The target is a DUF4387 domain-containing protein from Bacillota, possibly just one domain of it: MVKLVEVAKILRSKNAGPFEITLDVLFDDKEIYDQIKNGGVITKEKVAKIYHLSIEDIHHLVYFDQALGIKITMARKISSGSPGDRDVYGAQQHVPLMNLEL

The starting binder is a nanobody: QVQLQESGGGLVQAGGSLRLSCTASGRTSSIIYIGWFRQAPGKEREFVATVAWRRDYTDYADSVKGRFTISRDNAKNTVYLQMNSLKPEDTAVYYCAARVSIFGYGAKAYSYWGQGTQVTVSS

Predicted structure:
Amino acid sequence: MVKLVEVAKILRSKNAGPFEITLDVLFDDKEIYDQIKNGGVITKEKVAKIYHLSIEDIHHLVYFDQALGIKITMARKISSGSPGDRDVYGAQQHVPLMNLEL
Amino acid sequence: QVQLQESGGGLVQAGGSLRLSCTASGRTSSIIYIGWFRQAPGKEREFVATVAWRRDYTDYADSVKGRFTISRDNAKNTVYLQMNSLKPEDTAVYYCAARVSIFGYGAKAYSYWGQGTQVTVSS
Repeated sequence: MVKLVEVAKILRSKNAGPFEITLDVLFDDKEIYDQIKNGGVITKEKVAKIYHLSIEDIHHLVYFDQALGIKITMARKISSGSPGDRDVYGAQQHVPLMNLEL
Repeated sequence: QVQLQESGGGLVQAGGSLRLSCTASGRTSSIIYIGWFRQAPGKEREFVATVAWRRDYTDYADSVKGRFTISRDNAKNTVYLQMNSLKPEDTAVYYCAARVSIFGYGAKAYSYWGQGTQVTVSS
């Protein structure tokens, strides 16, 4: 069984403001990137399901063919630095995507 | 199309070692993983080990961890299975297989197979 973390070169997150996070998925293998893109693995619909968000909470999802990368910008349910925030810097928000089974 | 050719099988005493080779040809750029599988008489084919073709990733069946090592030589399009501390239970036909898709699991995810090489471990 292959998980996204096993085929991605870089999979990370960061805050994009107090109410948004950005996820970056970068590949170093064009064949893998093409199969991810063409296979419909990472879409707004699927990301929203994984993160328990509405599709409109996935603000951007863009494939960059020259970089072999995907950038996803989405709503953050708990504002960074607030009392309920367990990841103040947004560095661990990529974990649900890491475990996506292909 | 990908073609695979195994070599290095043979007869060895328990506790001994063998090194299997798998050489790939054809459309080798399409390969994502090379895996080794084995099949003993009367049993189903089972996973042994896998290595990513271009990335730093390997995985092993629990039954061979610590005894078997998979590696590759990119210049020769060749994958090796070093088998140490061999046991009679390791006796099987060993197949090299290539996976060209990131989707699916198990042996069914491997689309191209070699002919197999016999490994026999005597007590």

The site brings together the target's N-terminal Met1 and Val2, a short helix bearing Glu6 and Val7, an acidic loop with Asp28 and Asp29, and a helix carrying Glu31, Ile32, Gln35 and Ile36. The target's Val41 and C-terminal Leu102 lie alongside. Residues are numbered sequentially along each chain, without an antibody numbering scheme.

All structures and outcomes here are computed predictions that no experiment has verified. Each mutant is compared with the parent, the best design so far.

Q: In the binder, Arg54 (CDR2) forms a salt bridge with target Asp29, while Ile102 (CDR3) touches target Ile32, Gln35, Ile36 and Leu102 and makes a backbone hydrogen bond to Gln35. True or false: Arg54 to Leu with Ile102 to Phe is predicted to loosen binding.

A: True, and the mutant has no reliable docking position. Lost charge or added bulk could be responsible.

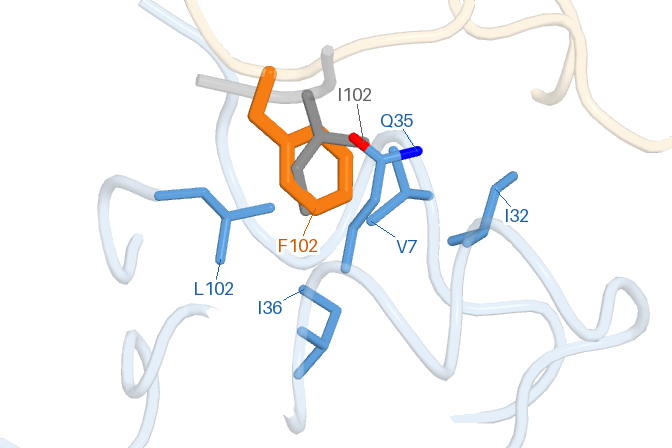
Binder Ile102 to Phe near target Ile32, Gln35 and Ile36, with the old side chain gray, the new one orange and target residues blue. Each close-up shows one of several predicted models, with close polar atoms joined by dashes; the text follows the consensus of the predictions, so the two can differ.

Q: Is predicted binding gained or reduced with binder Ile102 to Trp alone, against those same target residues?

A: Greatly reduced, with no clear bound arrangement. The large indole ring probably does not fit this hydrophobic patch.

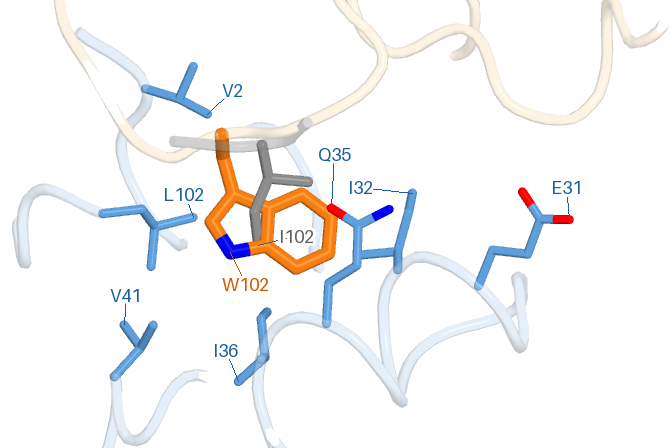
Binder Ile102 to Trp near target Gln35, Ile36 and Leu102.

Q: Binder Ile32 (CDR1) rests against target Glu31 and Ile32, and binder Tyr105 (CDR3) against target Met1. Suppose Ile32 to Pro and Tyr105 to Phe were present. Would we expect a poorer binder?

A: Yes, a much poorer one, with uncertain placement. Proline may distort CDR1, though the lost tyrosine hydroxyl could also matter.

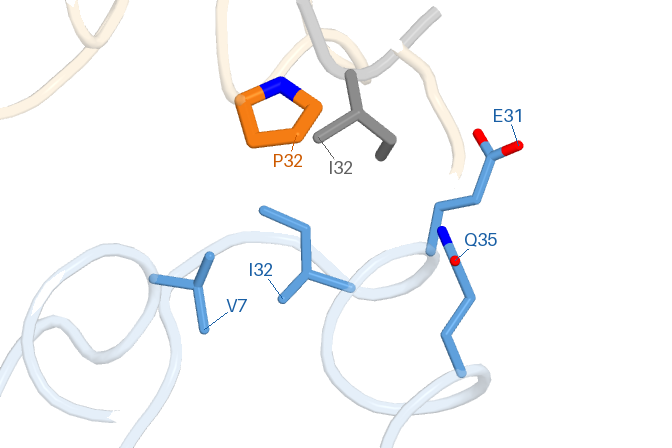
Binder Ile32 to Pro near target Glu31 and Ile32.

Q: Binder Arg99 (CDR3) only grazes target Val2. True or false: Arg99 to Gly strengthens predicted binding.

A: False; it weakens, and the mutant cannot be placed reliably. So slight a contact does not explain this, but glycine may loosen the base of CDR3.

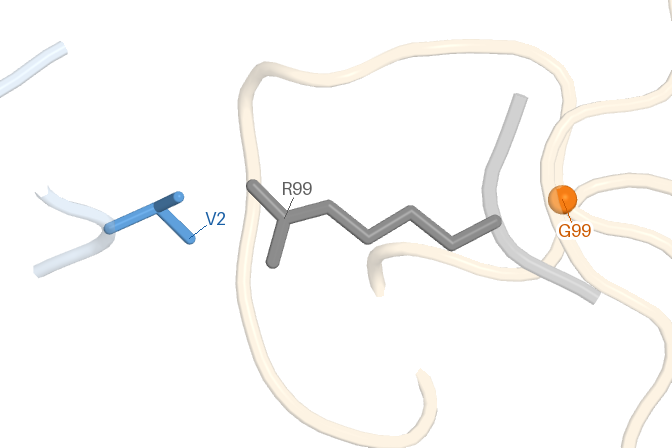
Binder Arg99 to Gly near target Val2.

Q: Binder Ile102 sits among target Ile32, Gln35, Ile36 and Leu102. True or false: Ile102 to Pro is predicted to bind less tightly.

A: False; it is predicted to bind far more tightly and becomes the parent. Proline still touches target Gln35, Ile36 and Leu102, without the backbone hydrogen bond. The binder shifts, and its Arg27 gains salt bridges to target Asp29 and Glu31. Binder Ile32 leaves target Glu31, Arg54 exchanges target Asp29 for Asp28, and Arg55 loses its bond to the target's Glu6 backbone. The compact ring may permit a better overall fit.

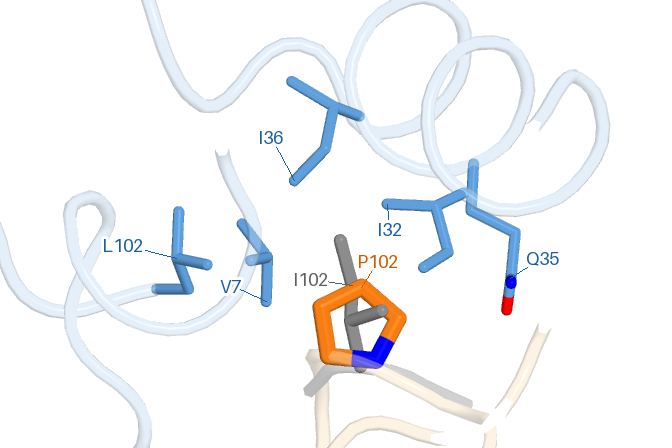
Binder Ile102 to Pro near target Gln35, Ile36 and Leu102.

Q: Binder Tyr57 (CDR2) leans on target Glu6. Is predicted binding gained or reduced with Tyr57 to Ala?

A: Neither; it is about the same, and the parent stays. Alanine hardly reaches Glu6, suggesting that the ring's contact adds little.

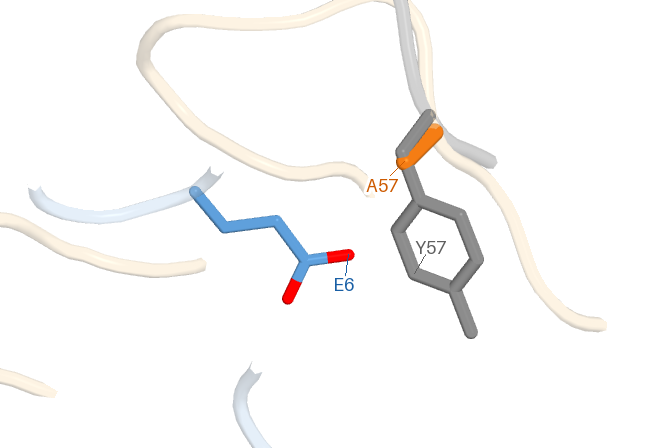
Binder Tyr57 to Ala beside target Glu6.

Q: Binder Tyr33 (CDR1) touches target Val2 and hydrogen-bonds to Glu6, while binder Ser101 (CDR3) brushes target Gln35. Would Tyr33 to Gly with Ser101 to Arg be expected to make a poorer binder?

A: Yes, far poorer, with no dependable docking. Glycine cannot replace tyrosine's contacts, and arginine may crowd the helix; either could be the cause.

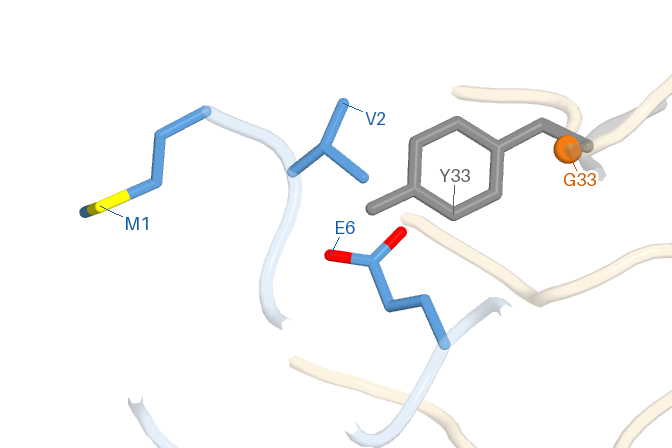
Binder Tyr33 to Gly near target Met1, Val2 and Glu6.

Q: Binder Tyr33 bonds to target Glu6, and binder Arg54 pairs with target Asp28. True or false: Tyr33 to Phe with Arg54 to Ser strengthens predicted binding.

A: False; it becomes much weaker, and the bound position is unclear. Both substitutions remove a partner for a target carboxylate, which plausibly explains the loss.

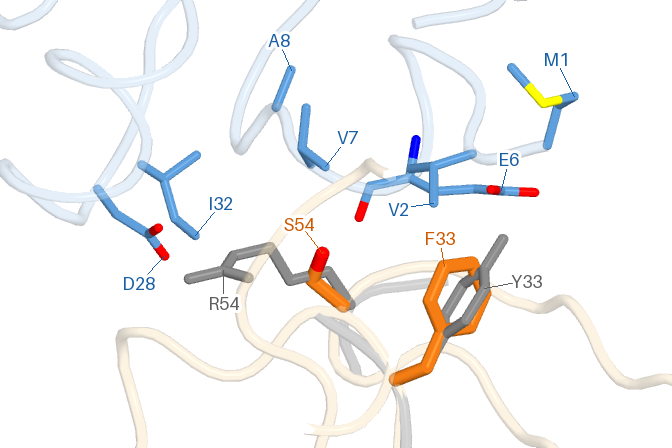
Binder Tyr33 to Phe and Arg54 to Ser, overlaid on the parent's pose near target Glu6 and Asp28.

Q: Binder Tyr57 touches target Glu6, and binder Ser101 just reaches target Gln35. True or false: Tyr57 to Trp with Ser101 to Pro loosens predicted binding.

A: True, greatly, and no convincing complex emerges. Neither old contact seems important, so crowding by tryptophan or backbone strain from proline may be at work.

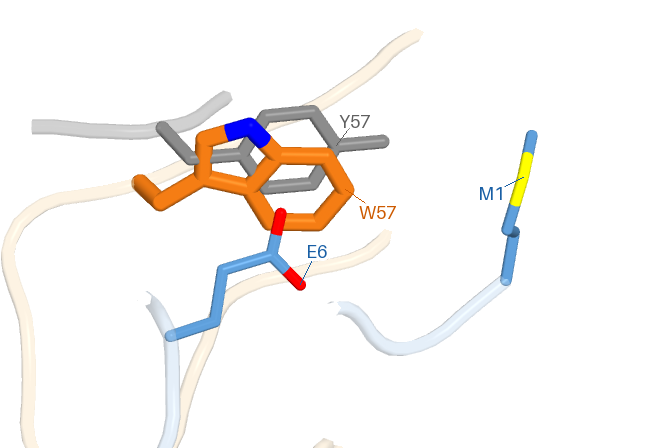
Binder Tyr57 to Trp near target Met1 and Glu6.

Q: Binder Pro102 contacts target Gln35, Ile36 and Leu102, and binder Phe103 (CDR3) covers target Gln35, Gly39, Val41 and Leu102. Is predicted binding gained or reduced with Pro102 to Gly and Phe103 to Tyr?

A: Sharply reduced, with no trustworthy placement. Glycine gives up packing and rigidity, while tyrosine brings a hydroxyl to a largely nonpolar patch. Their effects cannot be separated.

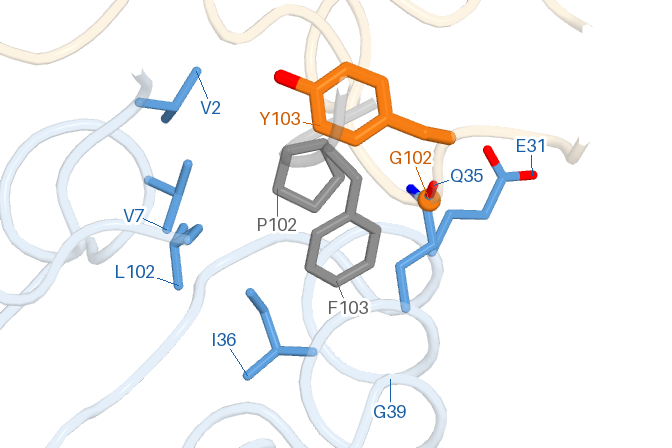
Binder Pro102 to Gly and Phe103 to Tyr, overlaid on the parent's pose near target Gln35, Gly39 and Leu102.

Q: Binder Ser29 (CDR1) hydrogen-bonds to target Asp29, and binder Tyr33 engages target Val2 and Glu6. Suppose Ser29 to Leu and Tyr33 to Arg were present. Would we expect a poorer binder?

A: No, a better one, and it becomes the parent. Leu29 touches Asp29 without the hydrogen bond. Arg33 keeps the Val2 contact, forms a salt bridge with Glu6 and bonds to the target's Met1 backbone. Binder Ile32 also reaches Val2, while Tyr57 leaves Glu6. Charge pairing is an attractive explanation, although leucine may contribute.

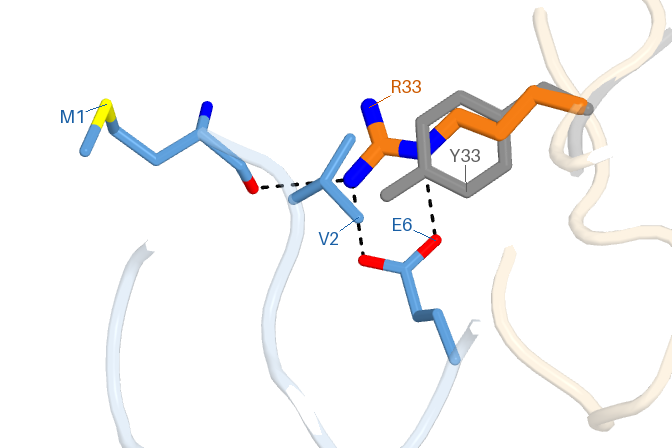
Binder Tyr33 to Arg near target Met1, Val2 and Glu6.

Q: Binder Ile32 touches target Val2, Val7 and Ile32, and binder Pro102 touches target Gln35, Ile36 and Leu102. True or false: Ile32 to Val with Pro102 to Val strengthens predicted binding.

A: True, and both pass into the new parent. Val32 keeps the same partners. Val102 trades Ile36 for Val7 and restores the backbone hydrogen bond to Gln35. Valine may combine compactness with the backbone NH that proline lacks, but neither substitution is tested alone.

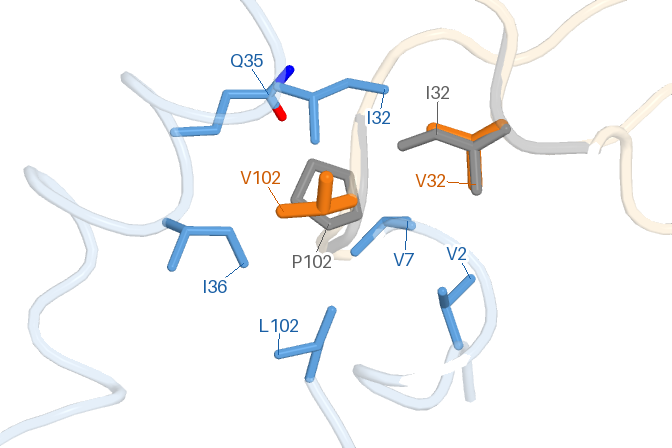
Binder Ile32 to Val and Pro102 to Val near target Val7, Ile32 and Gln35.

Q: Binder Ser30 (CDR1) skims target Asp29, Glu31 and Ile32, while binder Arg33 holds target Met1, Val2 and Glu6. True or false: Ser30 to Gly with Arg33 to Gly loosens predicted binding.

A: True, by a wide margin. Gly30 makes a backbone hydrogen bond to Asp29, but Gly33 has no lasting contact. Binder Arg27 loses its salt bridge to target Asp29, and Val32 leaves target Val7. New packing by binder Leu29 and Arg55 apparently cannot offset these losses.

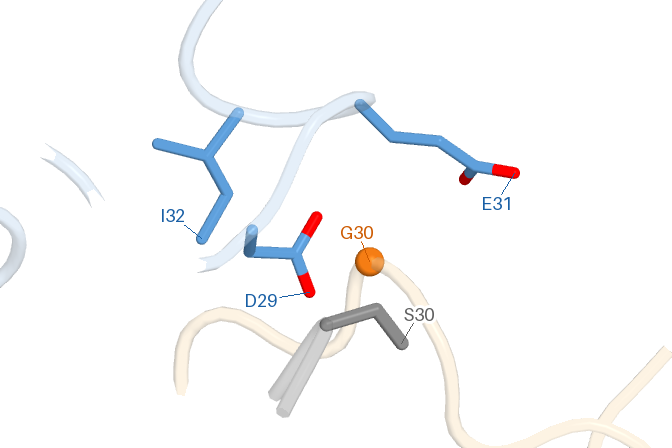
Binder Ser30 to Gly near target Asp29, Glu31 and Ile32.

Q: Binder Leu29 lies against target Asp29. Is predicted binding gained or reduced with Leu29 to Tyr?

A: Reduced. Tyrosine only grazes target Asp29 and Ile32. Binder Ser30 gains hydrogen bonds to target Asp29 and Glu31, but the binder loses the links from Arg27 to Asp29, Arg55 to the Lys9 backbone and Val102 to Val7. The ring seems to unsettle the wider interface.

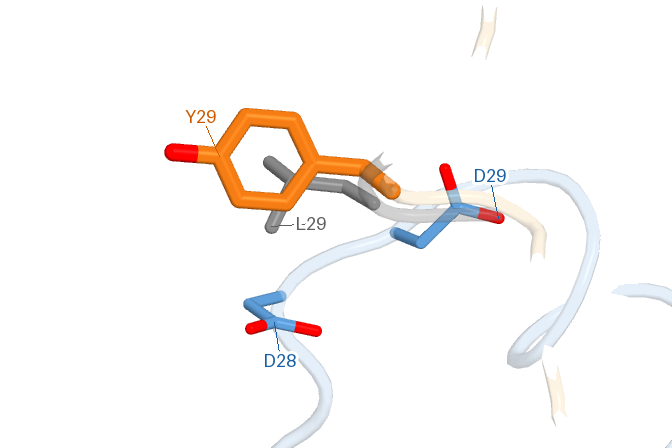
Binder Leu29 to Tyr near target Asp28 and Asp29.

Q: Binder Arg55 (CDR2) touches target Val5 and hydrogen-bonds to the backbone of Val5, Ala8 and Lys9. With Arg55 to Tyr, would we expect a poorer binder?

A: No, one about as good, so the parent stays. Tyrosine lies against target Val5 and Glu6 without those bonds, and binder Val102 loses touch with target Val7. Ring packing may make up the difference.

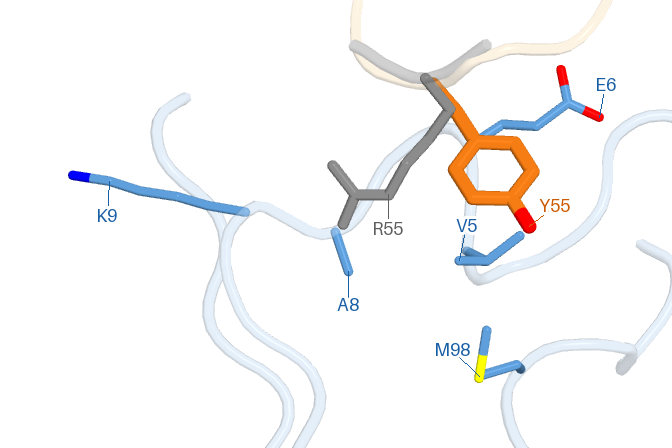
Binder Arg55 to Tyr near target Val5, Glu6, Ala8 and Lys9.

Q: Binder Arg33 engages target Met1, Val2 and Glu6, and binder Val102 engages target Val7, Gln35 and Leu102. True or false: Arg33 to Gly with Val102 to Pro strengthens predicted binding.

A: False; it is far weaker, with no reliable docking. Proline served well at 102 earlier, so suspicion falls mainly on Gly33, though it is never tested alone.

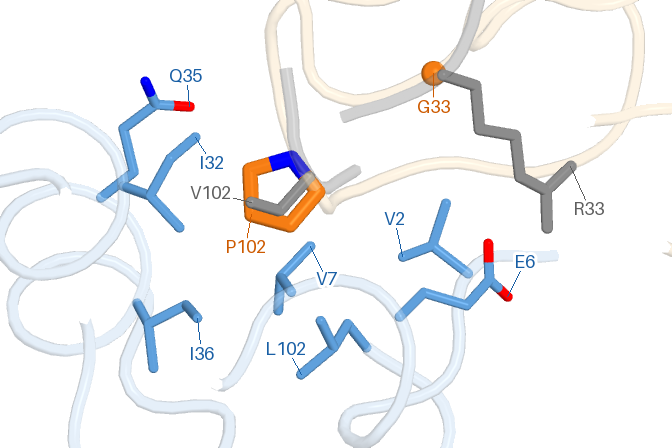
Binder Arg33 to Gly and Val102 to Pro near target Glu6, Val7 and Gln35.

The best design carries Ser29 to Leu, Ile32 to Val, Tyr33 to Arg and Ile102 to Val. It has a confidently modelled interface and is predicted to bind far better than the start: QVQLQESGGGLVQAGGSLRLSCTASGRTLSIVRIGWFRQAPGKEREFVATVAWRRDYTDYADSVKGRFTISRDNAKNTVYLQMNSLKPEDTAVYYCAARVSVFGYGAKAYSYWGQGTQVTVSS

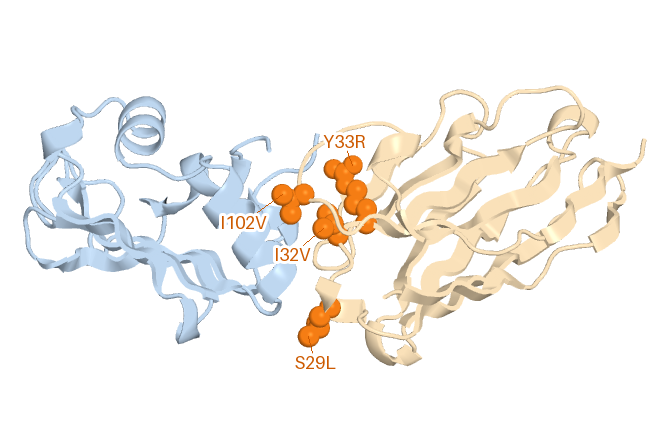
The final complex, with the target pale blue, the binder pale orange and the side chains that differ from the start as orange spheres.

For this target, the predictions favor positive charges around a compact hydrophobic center. Binder Arg27 pairs with target Asp29 and Glu31, Arg54 with Asp28, and Arg33 with Glu6. In the center, binder Val32 and Val102 meet target Val7, and Phe103 covers target Val41 and Leu102, while the backbone at binder positions 100 and 102 bonds to target Gln35. Binder position 55 accepts arginine or tyrosine, and position 57 tolerates alanine.

The predictions argue against tryptophan at binder position 102, tyrosine at 29 and glycine at 99. They also discourage removing the polar side chain at 33 or the charge at 54, and placing proline at 32 or 101, although that evidence comes only from paired substitutions.